# Designing a minibinder against an HTH LytTR-type domain-containing protein

The target is an HTH LytTR-type domain-containing protein from Paenibacillus.

Target sequence: MSMISATTDLEGQSGLVPVRGEDIIFLGTDSSSSIILLHTLDSVFYTTGTLKYWTRVLNASGYTFYLADRNNSINIHNIVEINSLLKVAYFERERTKDSKYCTMSKSGIKKVCQLVGELNTSVVFN

Starting minibinder: MSVDERVKQIEKEIEDAKDVHDEMFVLEKRLRQLRKQGQIDDKEMKEILRRLARQLGKQNDIDPEEFIENVLRAVSRKLARSQ

The two are predicted to dock like this:
Amino acid sequence: MSMISATTDLEGQSGLVPVRGEDIIFLGTDSSSSIILLHTLDSVFYTTGTLKYWTRVLNASGYTFYLADRNNSINIHNIVEINSLLKVAYFERERTKDSKYCTMSKSGIKKVCQLVGELNTSVVFN
Amino acid sequence: MSVDERVKQIEKEIEDAKDVHDEMFVLEKRLRQLRKQGQIDDKEMKEILRRLARQLGKQNDIDPEEFIENVLRAVSRKLARSQ
């Protein structure tokens, strides 16, 4: 288990709160690329750096994140369902309109499906 | 209620969706609900879906037949689990 210190707002006014690595469903970035979004099921937290750096750091810490497109790095073990038509991953079995999803590139979904097949056999493919 | 009325009802429910993702979420959930409640049969469901998939697929550059197949698979899978 690893804890990431992050903020609850973009400007850092909240101060630092701990985020459990296993609770992160995917990492995202905004168009500025200097801010990293740590998405959990119910919340988003903020830190600085690059998507590549945080993917490497988390994977060195025992997690399995994969850069599924330019803007997203997915926590493979948190995927519940993949929709190949829409090229998205879902993280909840019983979804609501507010449930999160993570997009993937054409090449990214191919690799994510390979990793899921090896590491997360409960994933439903639609 | 007729197939035409069902299509219009679902179109209204989808009006506020911001992307194809939310559109498919609403569509799948509504069709599953109607089938589970016995308010539509398999033939009616496929016709409703055919009409909406043509519209939504065109709007989102998705082949209507792939759209139909994707939604039907999800509905069938989730209905089987709830029984």
């Amino acid at each position: 288990m690893s804890m990431i210190s992050a903020t609850t707002d973009l400007e850092g006014q909240s101060g630092l709160v701990p985020v459990r690595g296993e609770d992160i469903i995917f990492l995202g970035t905004d168009s500025s690329s200097s801010i990293i979004l740590l998405h959990t099921l119910d919340s988003v937290f903020y830190t600085t750096g690059t998507l590549k750096y945080w993917t490497r750091v988390l994977n060195a810490s025992g997690y399995t994140f994969y850069l599924a497109d330019r803007n997203n790095s997915i926590n493979i073990h948190n995927i519940v369902e993949i929709n190949s038509l829409l090229k998205v991953a879902y993280f909840e079995r019983e979804r609501t309109k507010d449930s999160k999803y993570c997009t993937m590139s054409k090449s990214g979904i191919k690799k994510v499906c390979q990793l899921v097949g090896e590491l997360n056999t409960s994933v439903v493919f639609n | 209620m007729s197939v035409d009325e069902r299509v219009k009802q679902i179109e209204k429910e989808i009006e506020d969706a911001k992307d194809v993702h939310d559109e498919m979420f609403v569509l799948e959930k509504r069709l599953r609900q109607l089938r589970k409640q016995g308010q539509i049969d398999d033939k009616e469901m496929k016709e409703i879906l055919r009409r909406l998939a043509r519209q939504l697929g065109k709007q989102n550059d998705i082949d209507p037949e792939e759209f139909i197949e994707n939604v039907l698979r999800a509905v069938s899978r989730k209905l089987a689990r709830s029984q």

All structures and binding effects described here are computed predictions rather than experimental measurements.

## Helices 2 and 4 of the binder

Round 1 combines F25M, R73F and R81A, and is predicted to diminish binding greatly. In the starting design, Phe25 on helix 2 rests against the target's Arg95, Thr96 and Lys97. On helix 4, Arg73 grazes target Asn126, and Arg81 lies near the like-charged target Arg93. The variant cannot be placed reliably on the target, and no single change can be blamed.

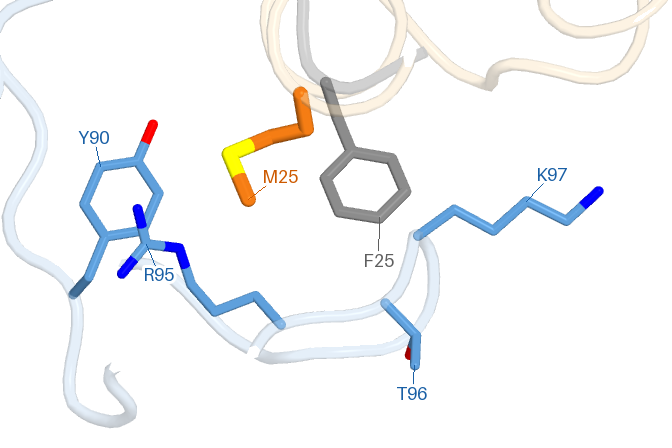
F25M beside target Tyr90, Arg95, Thr96 and Lys97, with the old side chain gray, the new one orange and target residues blue. Only one of the repeated predictions is pictured each time, with dashes for its possible hydrogen bonds; the text follows the consensus of the predictions, so the two can differ.

In round 2, R77N comes out behind in the prediction. Arg77, on helix 4, forms a salt bridge with target Glu81, lies against Val124 and hydrogen-bonds to Asn126. The short, neutral asparagine keeps only the last contact, and binder Asn70 also loses bonds to Asn126. Reach and positive charge both seem useful here.

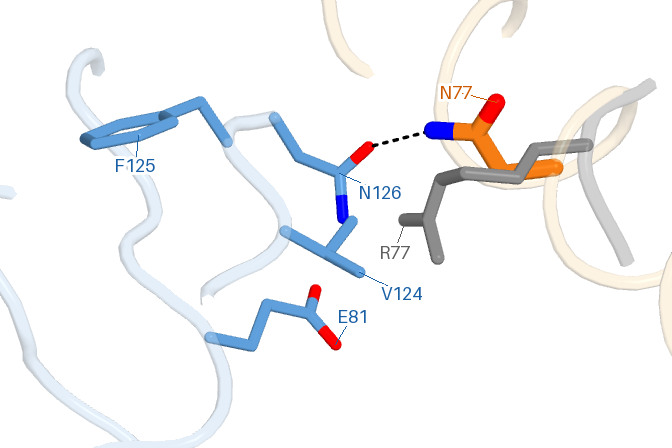
R77N with target Glu81, Val124, Phe125 and Asn126.

Round 3 tries N70S, which the calculation strongly disfavors. Binder Asn70 touches target Leu85 and hydrogen-bonds to Asn83 and Asn126, engaging the latter through both side chain and backbone. Serine yields no dependable model of the complex. Its small hydroxyl probably cannot replace an amide that donates and accepts bonds across several partners.

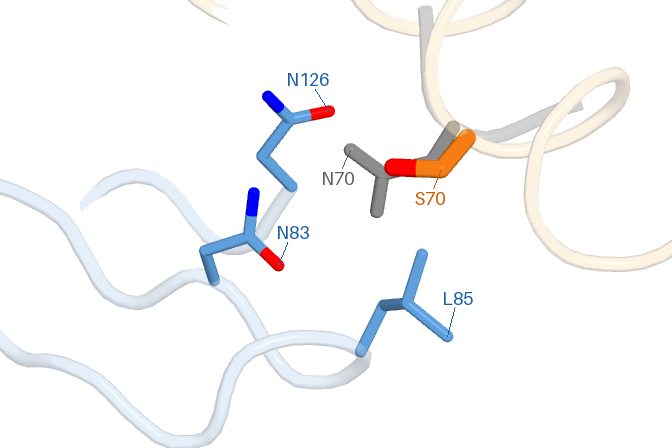
N70S with target Asn83, Leu85 and Asn126.

E66D, in round 4, leaves predicted binding essentially unchanged. Glu66 on helix 4 only brushes target Leu85, and the shorter aspartate does the same. The starting sequence remains the working design.

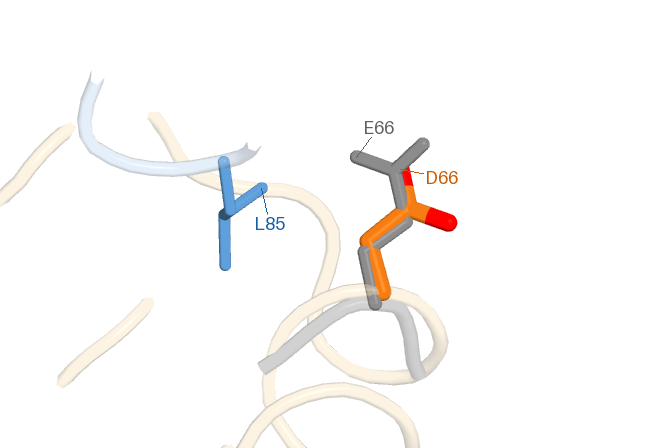
E66D next to target Leu85.

Round 5 brings H21V, F25Y and Q37S, all on helix 2, and is predicted to boost binding. His21 contacts target Leu86, Tyr90 and Tyr101, with a hydrogen bond to Tyr90. Valine gives up that bond and Leu86 but keeps nonpolar contact with both tyrosines. Tyr25 stays against target Thr96 and Lys97 while leaving Arg95, and position 37 has no lasting target contact in either form. The gain cannot be assigned to one change, and all three enter the working design.

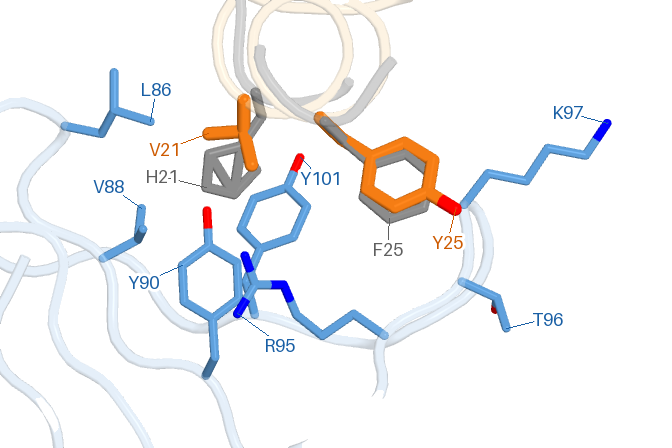
H21V and F25Y among target Leu86, Val88, Tyr90, Arg95, Thr96, Lys97 and Tyr101.

## Helix 4 and the target's Asn126

Round 6 makes N70Q, and the variant falls far behind in the prediction. Glutamine retains the contacts with target Asn83 and Leu85 but none of the bonds to Asn126. Binder Val21 picks up target Val88, yet Ala74 loses its backbone bond to Asn126, and Arg77 lets go of Glu81 and Val124. Since both a shorter and a longer side chain fare badly, the site appears to need asparagine's exact geometry.

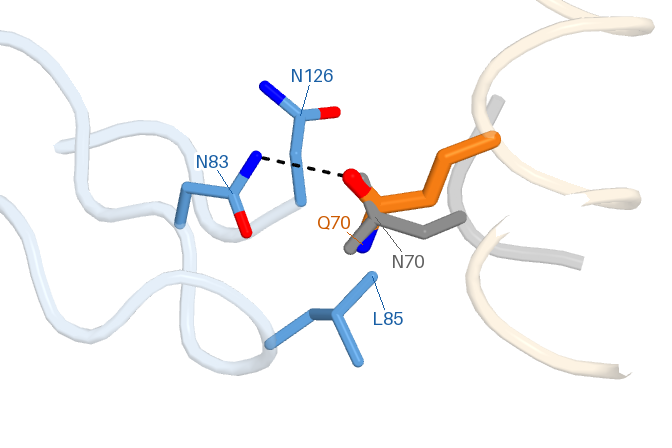
N70Q with target Asn83, Leu85 and Asn126.

Round 7 joins R73L, A74S and R77K, a set predicted to be very damaging. Arg73 lies against target Asn126 in the working design, whereas leucine hardly reaches it. Ser74 lacks the backbone bond that alanine makes to the same residue. Lys77 bonds to Asn126 but misses Glu81 and Val124 despite keeping the positive charge, and binder Asn70 loses bonds too. The individual costs cannot be separated.

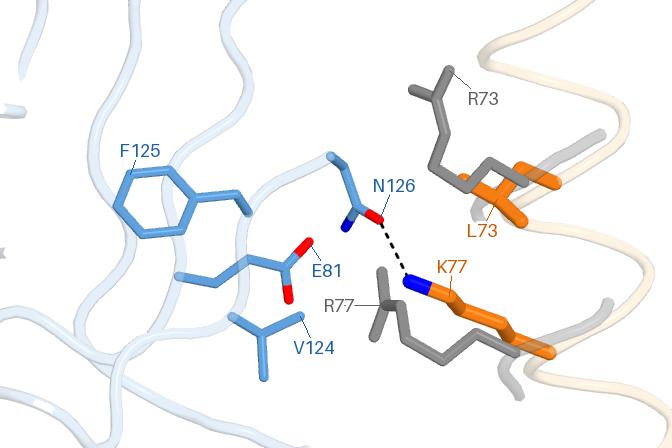
R77K and R73L with target Glu81, Val124, Phe125 and Asn126.

## The surface facing Leu85 and Leu86

The change in round 8, E66Y, is heavily disfavored by the calculation. Glu66 makes only glancing contact with target Leu85, yet tyrosine leaves the binder without a trustworthy placement. A bulky ring may not fit here, though the contacts cannot confirm this.

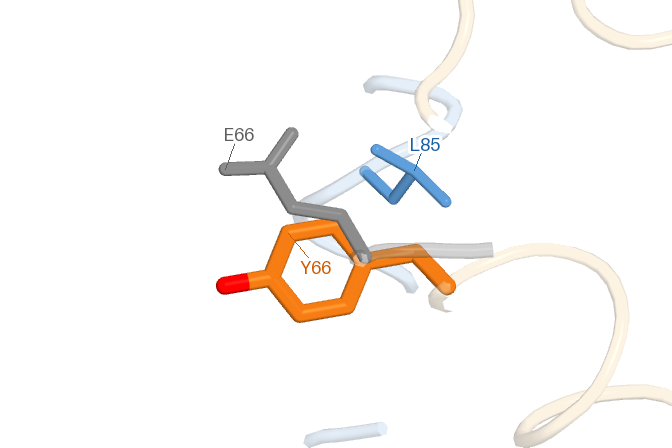
E66Y next to target Leu85.

Round 9 pairs M24L with F67W and is predicted to diminish binding sharply. Met24, on helix 2, sits against target Leu86, while Phe67, on helix 4, just reaches Leu85. No reliable complex emerges for the variant. A branched leucine or a larger ring could disturb the fit around the target's two leucines, but either change could be responsible.

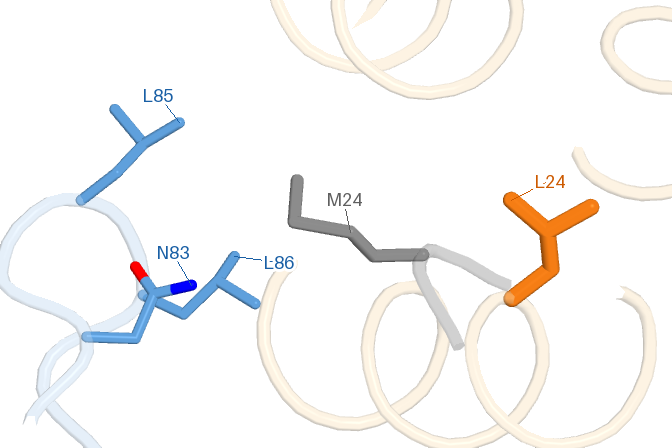
M24L with target Asn83, Leu85 and Leu86.

In round 10, E66D with A74E comes out far behind in the prediction. Asp66 still skims target Leu85. Glu74 lacks alanine's backbone bond to target Asn126 and puts a negative charge near Glu81. Binder Tyr25 gains a bond to the backbone of target Lys97, but Asn70 loses all its bonds to Asn126. Charge repulsion is a plausible contributor, although this pair does not isolate it.

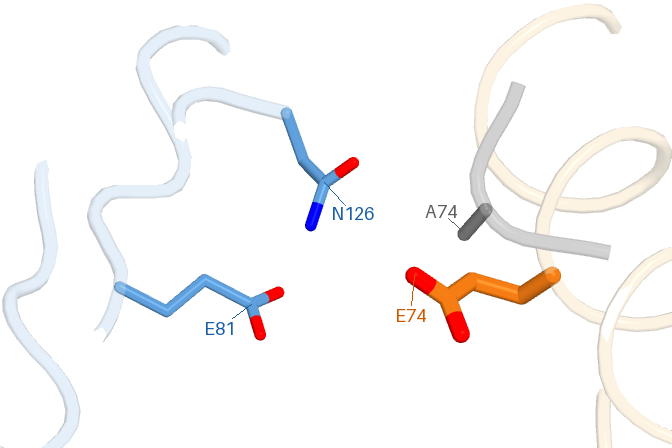
A74E with target Glu81 and Asn126.

## Helix 3 and the following loop

Round 11 introduces Q55K on helix 3 and D61G in the following loop, and the pair is predicted to be advantageous. Neither position holds a persistent contact with the target, before or after. Elsewhere, binder Tyr25 gains a hydrogen bond to the backbone of target Lys97. The benefit is presumably indirect, perhaps through loop shape or overall charge, and the contacts do not settle which. Both changes join the working design.

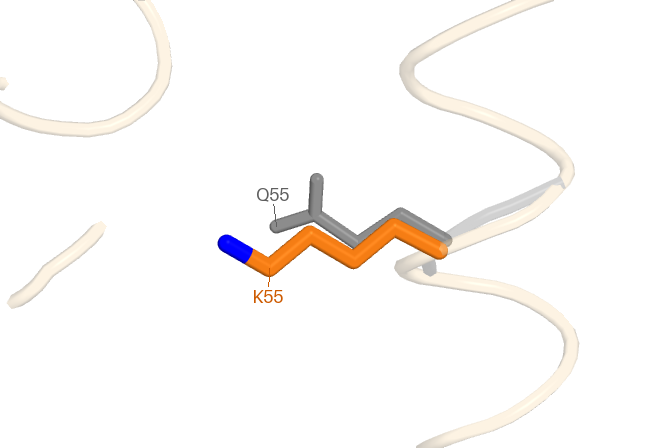
Q55K, with no target residue close enough to be drawn.

## The target's Glu81, Asn126 and the loop around Arg95

Round 12 combines D22A, N70Q and K78R, and the calculation strongly disfavors it. Ala22 drops the aspartate's faint contact with target Tyr101. Lys78 sits near the like-charged target Arg95, whereas arginine grazes Glu94. Gln70 keeps only its contact with target Leu85. Binder Tyr25 and Ala74 also lose their hydrogen bonds, and Arg77 its salt bridge. Round 6 suggests that N70Q could account for much of this.

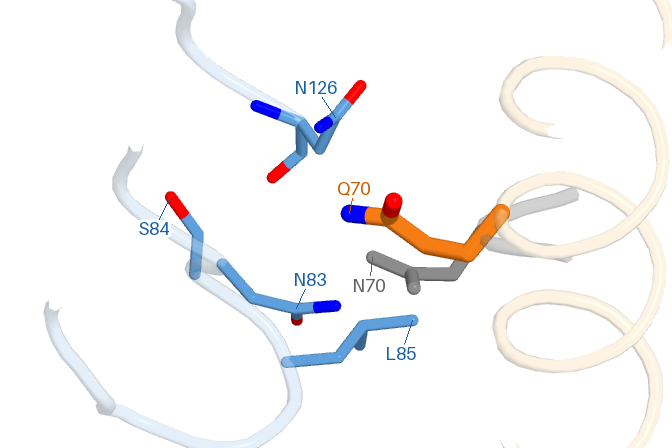
N70Q with target Asn83, Ser84, Leu85 and Asn126.

Round 13 tests A74E alone, and predicted binding drops steeply. Glutamate forms a salt bridge with target Arg95 and a hydrogen bond to Asn126, but it again approaches the negative Glu81. Alanine's backbone bond disappears, as do bonds from binder Asn70 to Asn126 and from Tyr25 to Lys97. The new salt bridge apparently does not pay for the contacts it displaces.

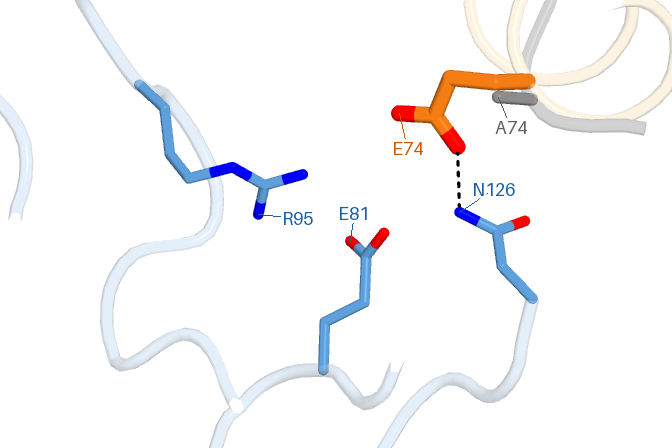
A74E with target Glu81, Arg95 and Asn126.

For round 14 the changes are Y25L, R77H and K78N, together predicted to be severely damaging. They remove the binder's ring against target Thr96 and Lys97, the arginine that reaches Glu81 and Val124, and the lysine near Arg95. The variant has no credible placement. Any relief of repulsion at position 78 seems outweighed, and round 2 makes the loss of Arg77 a likely contributor.

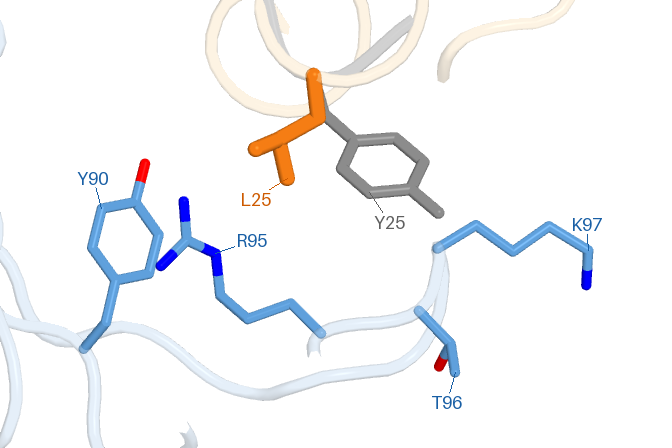
Y25L, with the variant laid onto the earlier design's pose, beside target Tyr90, Arg95, Thr96 and Lys97.

## Binder positions 66 and 67

Round 15 repeats E66D, which now comes out far behind in the prediction. Glu66 rests against target Leu85 in this working design, and aspartate does too, but binder Asn70 loses all its bonds to target Asn126. The local contacts do not explain that loss. The same change was neutral in round 4, so its effect seems to depend on the surrounding sequence.

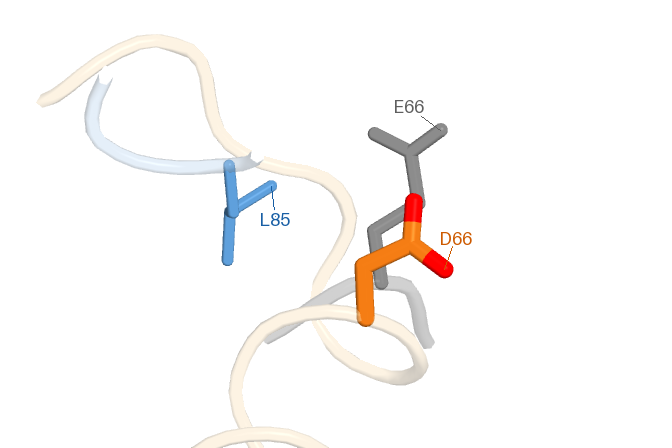
E66D next to target Leu85.

Round 16 makes F67M, which is favored by the calculation. Where phenylalanine only brushes target Leu85, methionine settles against both Leu85 and Leu86. A flexible, unbranched hydrophobic chain can probably follow the contour of these leucines better than a rigid ring. Met67 becomes part of the working design.

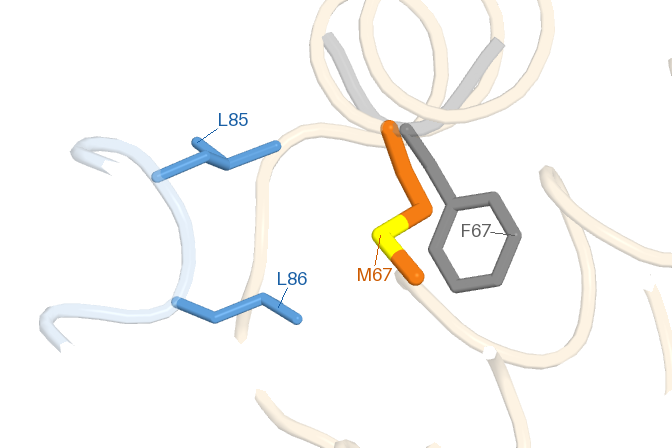
F67M with target Leu85 and Leu86.

M67L and R73Q, in round 17, are predicted to diminish binding substantially. Leu67 loses target Leu86 and makes only slight contact with Leu85, while Gln73 hardly touches the target's Asn126, against which arginine lies. Both side chains have less reach than those they replace, which may loosen helix 4 at two points.

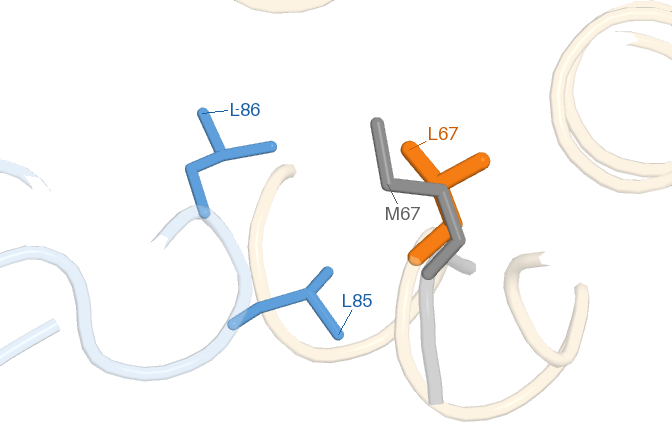
M67L with target Leu85 and Leu86.

## Binder positions 73 and 74

Round 18 isolates R73Q, which is strongly disfavored by the calculation even alone. Glutamine merely skims target Phe125 and Asn126. Binder Met67 loses both target leucines, and Asn70 loses its backbone bond to Asn126. Arginine's long side chain may help seat the whole helix. It also follows that round 17 cannot establish the cost of M67L.

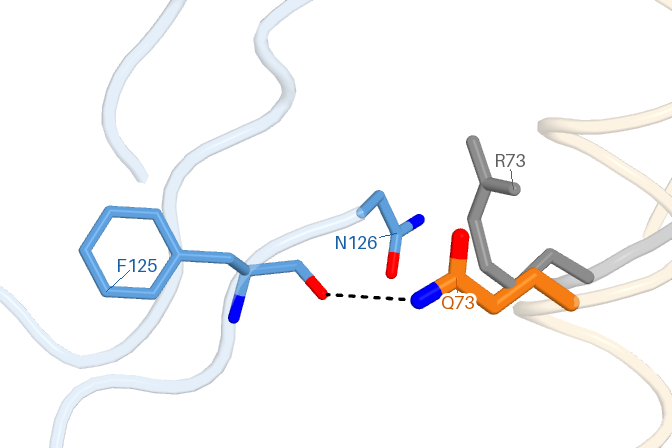
R73Q with target Phe125 and Asn126.

In round 19, A74V comes out behind in the prediction. Valine makes side-chain contact with target Asn126 in place of alanine's backbone bond, and binder Asn70 loses bonds to that residue as well. As with glutamate, a larger side chain seems to crowd the hydrogen-bond network.

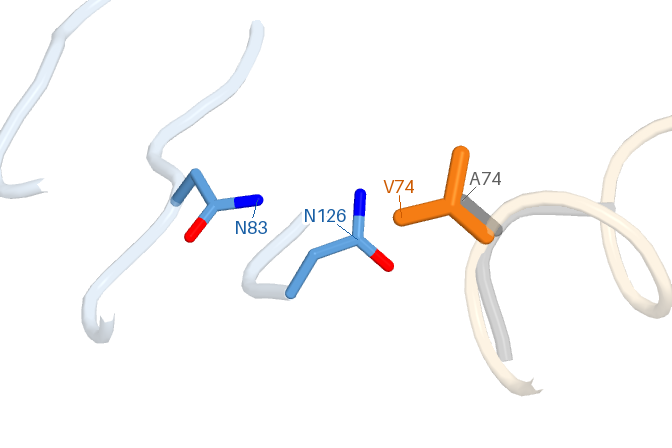
A74V with target Asn83 and Asn126.

## What the target asks of a binder

The best design overall is the working design from round 16. It carries H21V, F25Y, Q37S, Q55K, D61G and F67M, and comes out far ahead of the start in the prediction, with a confidently modelled interface.

Final minibinder: MSVDERVKQIEKEIEDAKDVVDEMYVLEKRLRQLRKSGQIDDKEMKEILRRLARKLGKQNGIDPEEMIENVLRAVSRKLARSQ

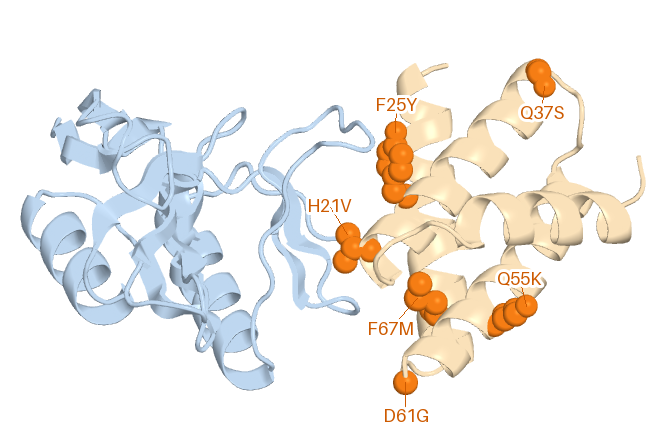
The final complex, with the target pale blue, the binder pale orange and side chains that differ from the start as orange spheres.

The predictions favor a precise polar network between helix 4 and the target's Asn126. They call for asparagine at binder position 70, which also bonds to Asn83, and a small alanine at 74, whose backbone takes part. Long, positive arginines are preferred at 73, against Asn126, and at 77, reaching Glu81 and Val124.

The target's Leu85 and Leu86 suit hydrophobic partners. Flexible Met67 is favored over phenylalanine, and is joined by binder Val20, Met24 and Ile62, with Glu66 alongside. On helix 2, the favored combination puts Val21 against target Tyr90 and Tyr101 and the aromatic Tyr25 against Thr96 and Lys97, though neither change is tested alone. Binder Asp19 adds a hydrogen bond to Tyr101.

The calculations argue against resizing Asn70, shortening either arginine, adding bulk or negative charge at 74, and replacing Glu66 with tyrosine or, in the later design, aspartate. Above all, they favor leaving the bonds to the target's Asn126 intact, even when a substitution offers a new contact.